# Fitting a minibinder to a helix and strand of dodecin

On the surface of bacterial dodecin, a helix runs beside a β-strand, with a short loop joining them. This patch mixes hydrophobic and charged side chains, and it is the site considered here for an 80-residue minibinder.

Target sequence: MHGVPAAALGLSAAGAYDGGNPCGGGRQGEAMTNHTYKLVEIVGSSPDGCDQAIQSAIAKAGETIKNIDWFEVVETRGHIQNGKIAHYQVTLKVGFRVT

Starting binder: EDFLKALRGYRVKVERDKNGRIIRITAERDAKNRKEAFKLFLEGLSEVVKRLSKRGFQITEGGIDPDNKITIFIFRRENQ

Co-folded model of the target and the binder:
Amino acid sequence: MHGVPAAALGLSAAGAYDGGNPCGGGRQGEAMTNHTYKLVEIVGSSPDGCDQAIQSAIAKAGETIKNIDWFEVVETRGHIQNGKIAHYQVTLKVGFRVT
Amino acid sequence: EDFLKALRGYRVKVERDKNGRIIRITAERDAKNRKEAFKLFLEGLSEVVKRLSKRGFQITEGGIDPDNKITIFIFRRENQ
């Protein structure tokens, strides 16, 4: 269920079938769809909340990963210091093509 | 619904429960190349953070497809 969203899959090769066929009646992407994807987990952190941790983590990852295709939020947790939550941490699965 | 205007430039699809409350928002936008797509993607995430997070929504997924279409999935938080 928590796989790559349809939009992020790019419908490469025998990807999603939606009645219209992901190959789109002569779409040339399938001829070029021997792409290799890498999936990494990263953890974003922010004192301002989980959504801020996501945004900043994806922005930082984009400095080194030029082909980020998708991310998925896997889990959230709090980092406690001195008896209170110092920051929120979000684990993301980030998918991208190896070029 | 006025908070959805923060996603100007995005095609927004909403799903509602039987009481008419928005439970899921899908925002899509096209870009002309990958560099622009990533820039717009980050801007869209930032706008969701600024405008939608305090209204009970959260980001769950997002991505850019090979045709440089940006999609952001946003769900209403299930508050206890």

All structures, and all verdicts on whether binding rises, falls or holds, are computed rather than measured. Each round alters the parent sequence, meaning the best design so far, and is compared with it.

## Round 1: Thr60→His + Gly62→Ser + Thr71→Ile

These changes fall in the binder's third and fourth strands. The starting design cannot be placed reliably on dodecin, so the old residues have no known partners. The variant is predicted to reduce binding. Its placement is also uncertain, leaving no contacts to explain why.

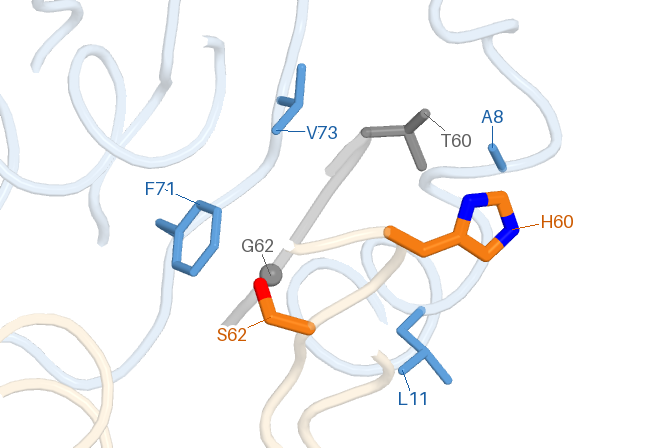
Gly62→Ser and Thr60→His with target Ala8, Leu11, Phe71 and Val73, showing old side chains in gray, new ones in orange and target residues in blue. These views use one predicted model apiece and draw its polar contacts as dashes; only those that persist from model to model count as bonds in the text.

## Round 2: Phe41→Ile

Phe41 sits in the binder's second helix, again without assignable contacts. Here the change raises predicted binding sharply, and the variant becomes the parent sequence. The binder now has a defined position, with Ile41 brushing target Ile58 and Phe71. Such light contact hardly explains the gain, but the smaller side chain may let the surrounding helix settle against the target.

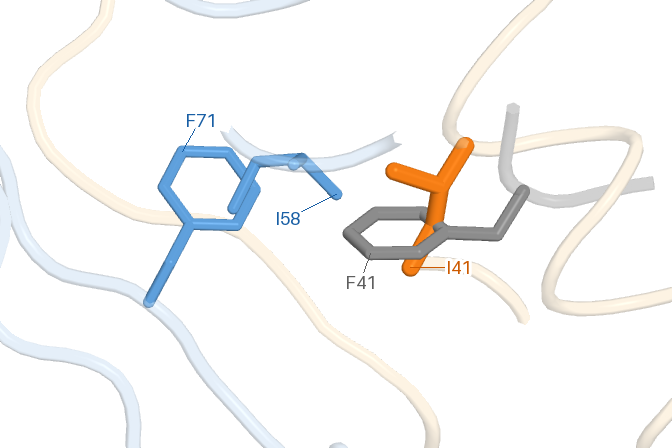
Phe41→Ile with target Ile58 and Phe71.

## Round 3: Phe38→Trp

One helical turn away, binder Phe38 rests against target Ile58, Gly62 and Ile68. Introduced into this binder, tryptophan is a major setback for predicted binding. The complex loses its defined arrangement. The larger ring may be hard to accommodate in this particular sequence background.

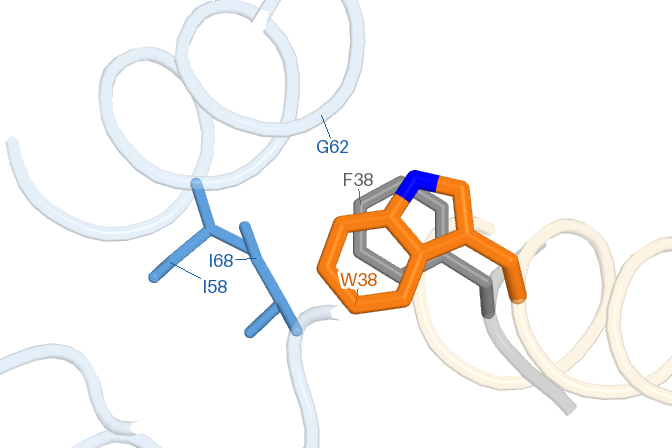
Phe38→Trp with target Ile58, Gly62 and Ile68.

## Round 4: Ser53→Arg

Ser53, farther along the same binder helix, makes no lasting contact with dodecin. The modelled interface after this change is plausibly more stable, and Arg53 joins the parent sequence. It forms a salt bridge with target Asp51, probably because arginine offers both the reach and the charge that serine lacks. The gain comes even though binder Arg34 now lies near the similarly charged target Arg97.

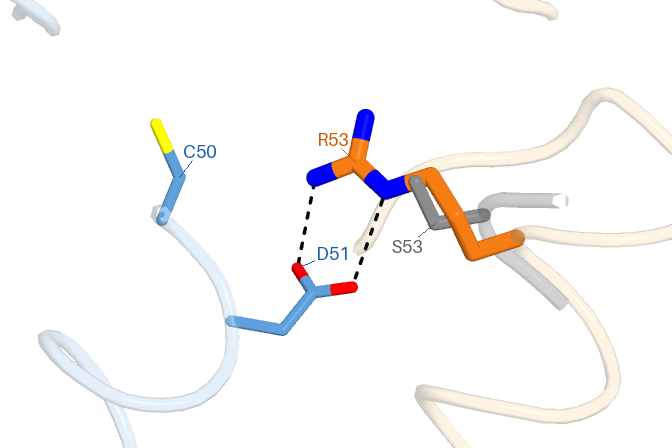
Ser53→Arg with target Cys50 and Asp51.

## Round 5: Arg53→Glu + Asp65→Glu + Ile72→Phe

Binder Arg53 pairs with target Asp51, while loop residue Asp65 grazes target Ala7 and Ala8, and Ile72 in the fourth strand grazes Ala7. With all three replaced, predicted affinity falls steeply. No reliable placement remains. Putting a negative charge opposite Asp51 is a likely cause, though the other changes may contribute.

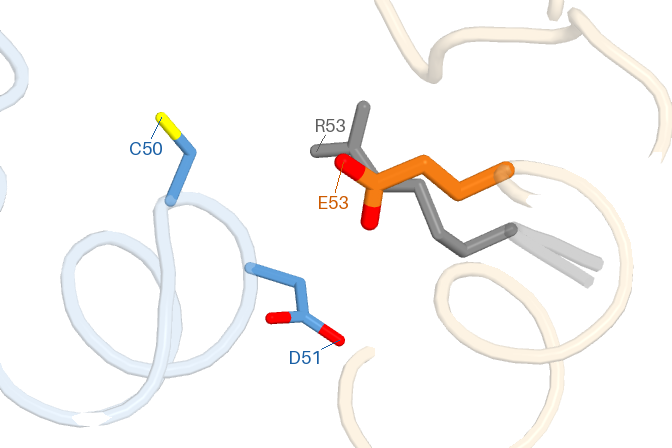
Arg53→Glu with target Cys50 and Asp51.

## Round 6: Ser46→Gln + Asp65→Leu + Asp67→Met

In the binder, Ser46 on the second helix lightly touches target Gln55, Asp65 skims Ala7 and Ala8, and loop residue Asp67 has no regular partner. This variant is expected to reduce binding. Gln46 still only brushes Gln55, Leu65 loses contact, and Met67 grazes target Glu30. The binder shifts, packing Arg53 against Asp51 and separating Arg34 from target Arg97. These contacts do not clearly explain the decline.

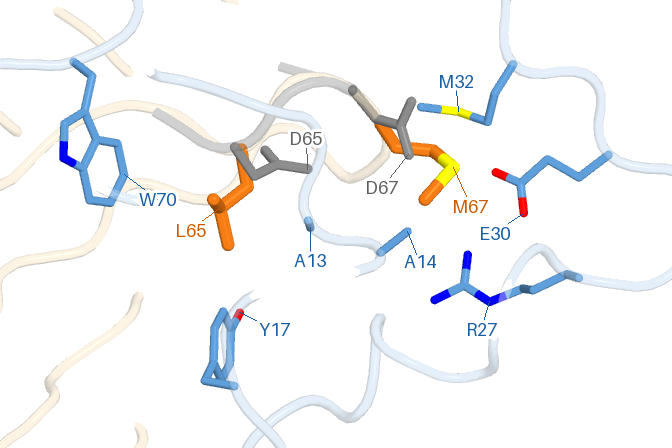
Asp65→Leu and Asp67→Met with target Tyr17, Arg27, Glu30, Met32 and Trp70.

## Round 7: Gly63→Glu

Gly63, in the binder's third strand, makes glancing contact with target Asp69 and Trp70. Here glutamate lowers predicted binding severely. The binder no longer docks in a dependable way, perhaps because the new carboxylate would sit close to that of Asp69.

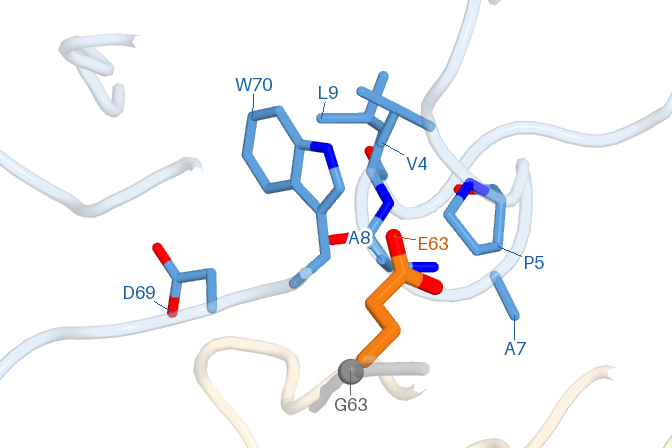
Gly63→Glu, laid onto the parent's pose, with target Pro5, Ala7, Asp69 and Trp70.

## Round 8: Glu61→Asn

On the same binder strand, Glu61 lies against target Glu72, bringing two negative charges together. Asparagine proves a large setback for predicted binding, and the docking becomes uncertain. Removing the repulsion is evidently not enough. The shorter side chain may give up useful packing, or may suit a β-strand less well.

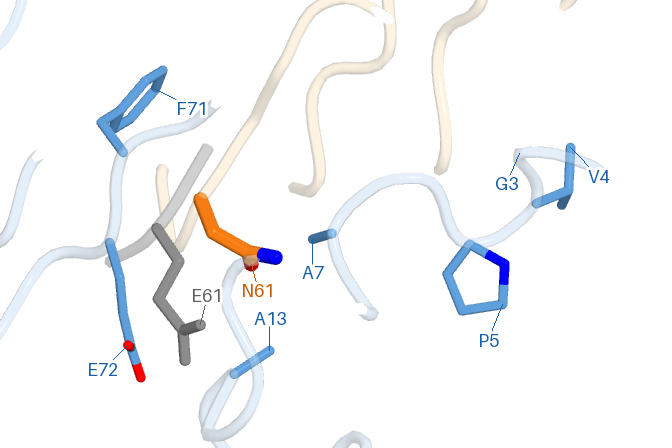
Glu61→Asn with target Pro5, Ala7, Phe71 and Glu72.

## Round 9: Phe38→Trp + Glu61→Arg + Ile70→Thr

Binder Phe38 contacts target Ile58, Gly62 and Ile68, Glu61 faces target Glu72, and Ile70 in the fourth strand has no consistent partner. The computed interface is plausibly more stable, and all three changes enter the parent sequence.

Arg61 forms a salt bridge with Glu72, Trp38 lies against Ile58 and Ile68, and Thr70 stays off the target. Binder Arg34 leaves target Arg97, and binder Leu42 stops packing against Ile58. Turning repulsion into attraction is an appealing explanation, but no single change can take the credit. Tryptophan fared badly alone in round 3, so its effect seems to depend on the surrounding sequence.

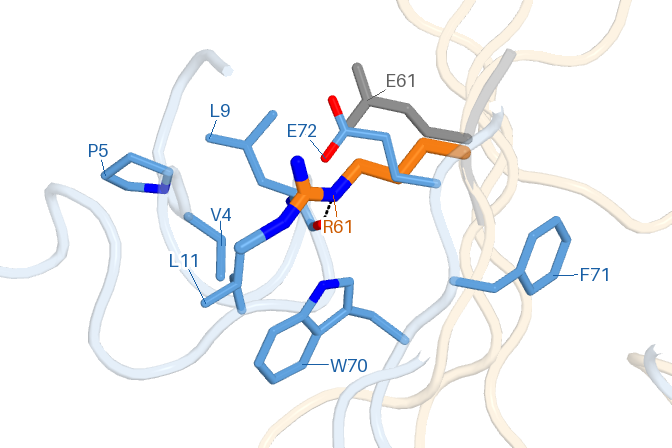
Glu61→Arg with target Pro5, Trp70, Phe71 and Glu72.

## Round 10: Arg61→Tyr

This change replaces the binder arginine that pairs with target Glu72. Predicted affinity holds steady, and the parent sequence keeps Arg61. Tyr61 packs against target Pro5 and Trp70 instead, suggesting that ring packing can make up for the salt bridge.

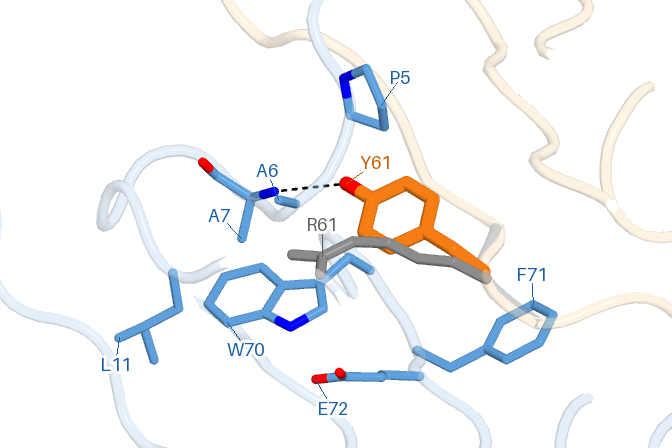
Arg61→Tyr with target Pro5, Trp70, Phe71 and Glu72.

## Round 11: Glu15→Ala + Glu28→Gln + Asp65→Lys

Binder Glu15 and Glu28 belong to the first and second strands, and neither they nor Asp65 now contact dodecin consistently. Replacing them does essentially nothing to predicted binding, so the parent sequence stands. The binder shifts, but the new residues also stay off the target, which probably explains why their charge matters little.

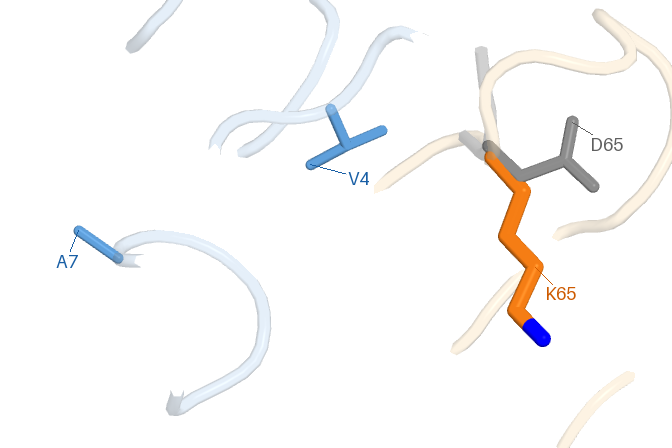
Asp65→Lys with target Val4 and Ala7.

## Round 12: Leu45→His + Arg61→Met + Gly62→Pro

Leu45 on the binder's second helix nestles against target Gln55, Ile58 and Phe71. Arg61 pairs with Glu72, and binder Gly62 makes a backbone hydrogen bond with Phe71. Here the changes lower predicted binding drastically, leaving no trustworthy placement.

Each could hurt. Histidine brings polarity into a hydrophobic contact, methionine cannot form a salt bridge, and proline lacks the backbone NH used in strand pairing.

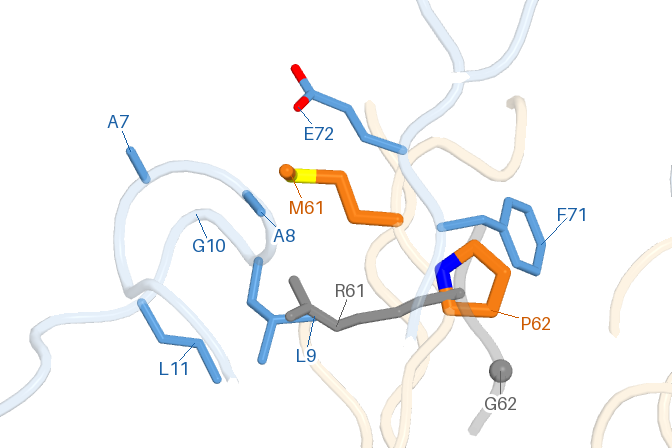
Arg61→Met and Gly62→Pro with target Leu11, Phe71 and Glu72.

## Round 13: Glu28→Ala + Arg34→Thr + Arg53→Lys

Binder Glu28 is away from the interface, while Arg53 pairs with target Asp51. Arg34, early in the second helix, hydrogen-bonds to the backbones of target Asn67 and Ile68, packs against Asn67 and forms a salt bridge with Asp69. The combination is a severe setback for predicted binding.

The binder moves, Ala28 and Thr34 make no lasting contact, and Lys53 only grazes Asp51. Losing attachments at both ends of the helix is the likely cause, though their shares cannot be separated.

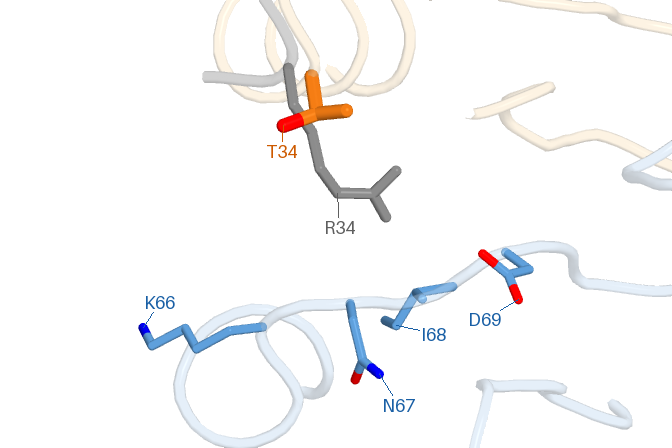
Arg34→Thr with target Lys66, Asn67, Ile68 and Asp69.

## Round 14: Leu42→Ile + Gly63→Leu + Asp65→Glu

Binder Leu42 rests on target Ala59, Gly63 skims Asp69 and Trp70, and Asp65 has no stable partner. The modelled interface is plausibly as stable as before, and the parent sequence is retained.

With the binder repositioned, Ile42 keeps the Ala59 contact, Leu63 packs against Trp70, and Glu65 brushes target Gly3. Since leucine fits at position 63 here, glutamate's trouble in round 7 may reflect charge more than size.

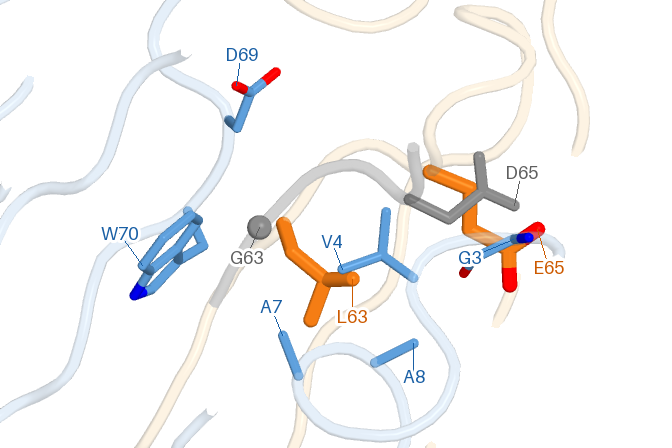
Gly63→Leu and Asp65→Glu with target Gly3, Asp69 and Trp70.

## Round 15: Val49→Phe

Val49, on the binder's second helix, sits against target Asp51. With phenylalanine in its place, predicted affinity falls sharply. Phe49 still touches Asp51, but the binder shifts, suggesting that the bulky ring pushes the helix out of its preferred position.

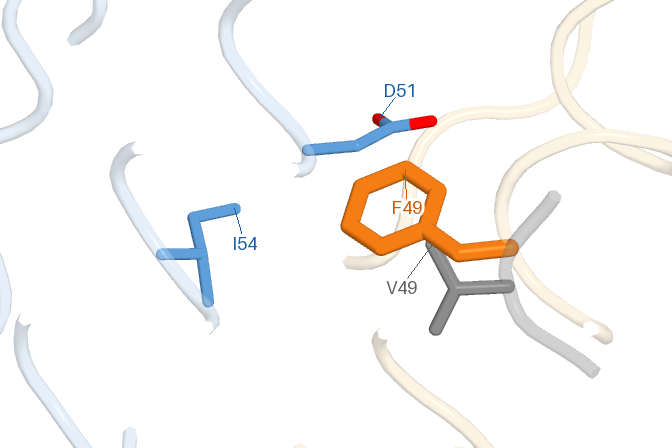
Val49→Phe with target Asp51 and Ile54.

## Round 16: Ile74→Met

Ile74 lies in the binder's fourth strand, without a persistent target contact. Methionine leaves predicted binding essentially unchanged and is not carried forward. It reaches target Leu11, and the shifted binder also packs Arg61 against Glu72. Extra contact does not necessarily bring a net gain.

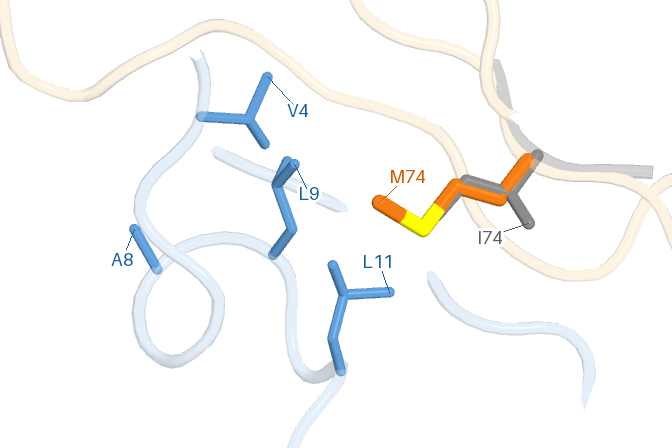
Ile74→Met with target Val4, Ala8, Leu9 and Leu11.

## Round 17: Glu28→Asp + Arg53→Phe + Arg61→Met

Binder Glu28 has no target partner, whereas Arg53 and Arg61 form salt bridges with target Asp51 and Glu72. Here the changes lower predicted binding substantially. The binder shifts, Asp28 and Phe53 make no regular contact, and Met61 merely brushes target Phe71 and Glu72. Losing both salt bridges without compensating packing is the probable reason.

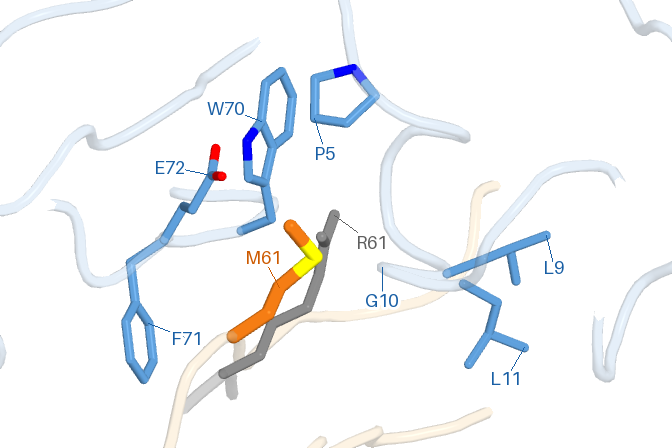
Arg61→Met with target Trp70, Phe71 and Glu72.

## What dodecin wants from a binder

The best design is the one from round 9, carrying Phe38→Trp + Phe41→Ile + Ser53→Arg + Glu61→Arg + Ile70→Thr. It is predicted to bind far better than the start, with a confidently modelled interface.

Final binder: EDFLKALRGYRVKVERDKNGRIIRITAERDAKNRKEAWKLILEGLSEVVKRLRKRGFQITRGGIDPDNKTTIFIFRRENQ

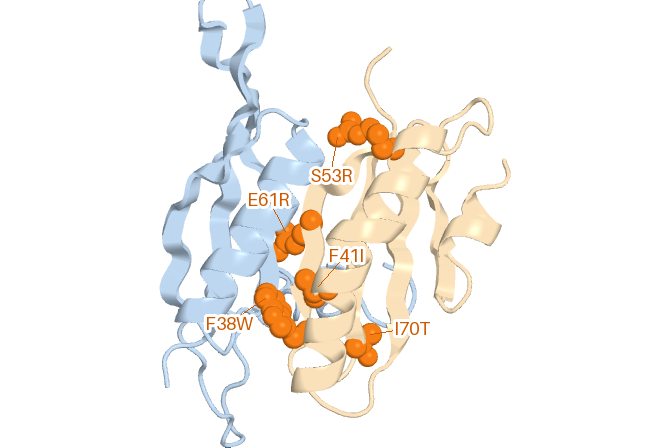
The final complex, with dodecin in pale blue, the binder in pale orange and side chains that differ from the start as orange spheres.

The predictions favor a binder helix with a hydrophobic middle and an arginine near each end. Binder Trp38, Leu42 and Leu45 cover target Gln55, Ile58, Ala59, Ile68 and Phe71. Size matters along this face: isoleucine at 41 and valine at 49 both clearly outperform phenylalanine, while tryptophan at 38 depends on context. At the ends, binder Arg34 engages target Asn67 through Asp69, and Arg53 pairs with Asp51.

The binder's third strand supplies the rest. Its Thr60, Gly62 and Ile64 make backbone hydrogen bonds with target Val73, Phe71 and Asp69, respectively, and its Ile59 packs against Phe71. At binder position 61, the predictions favor either arginine, pairing with target Glu72, or tyrosine, packing against Pro5 and Trp70.

They argue against asparagine at binder position 61, glutamate at 63 and extra bulk at 49. With less certainty, because these changes came in groups, they also discourage replacing Arg34 or Arg53, making position 45 polar, or interrupting the paired strand with proline at 62.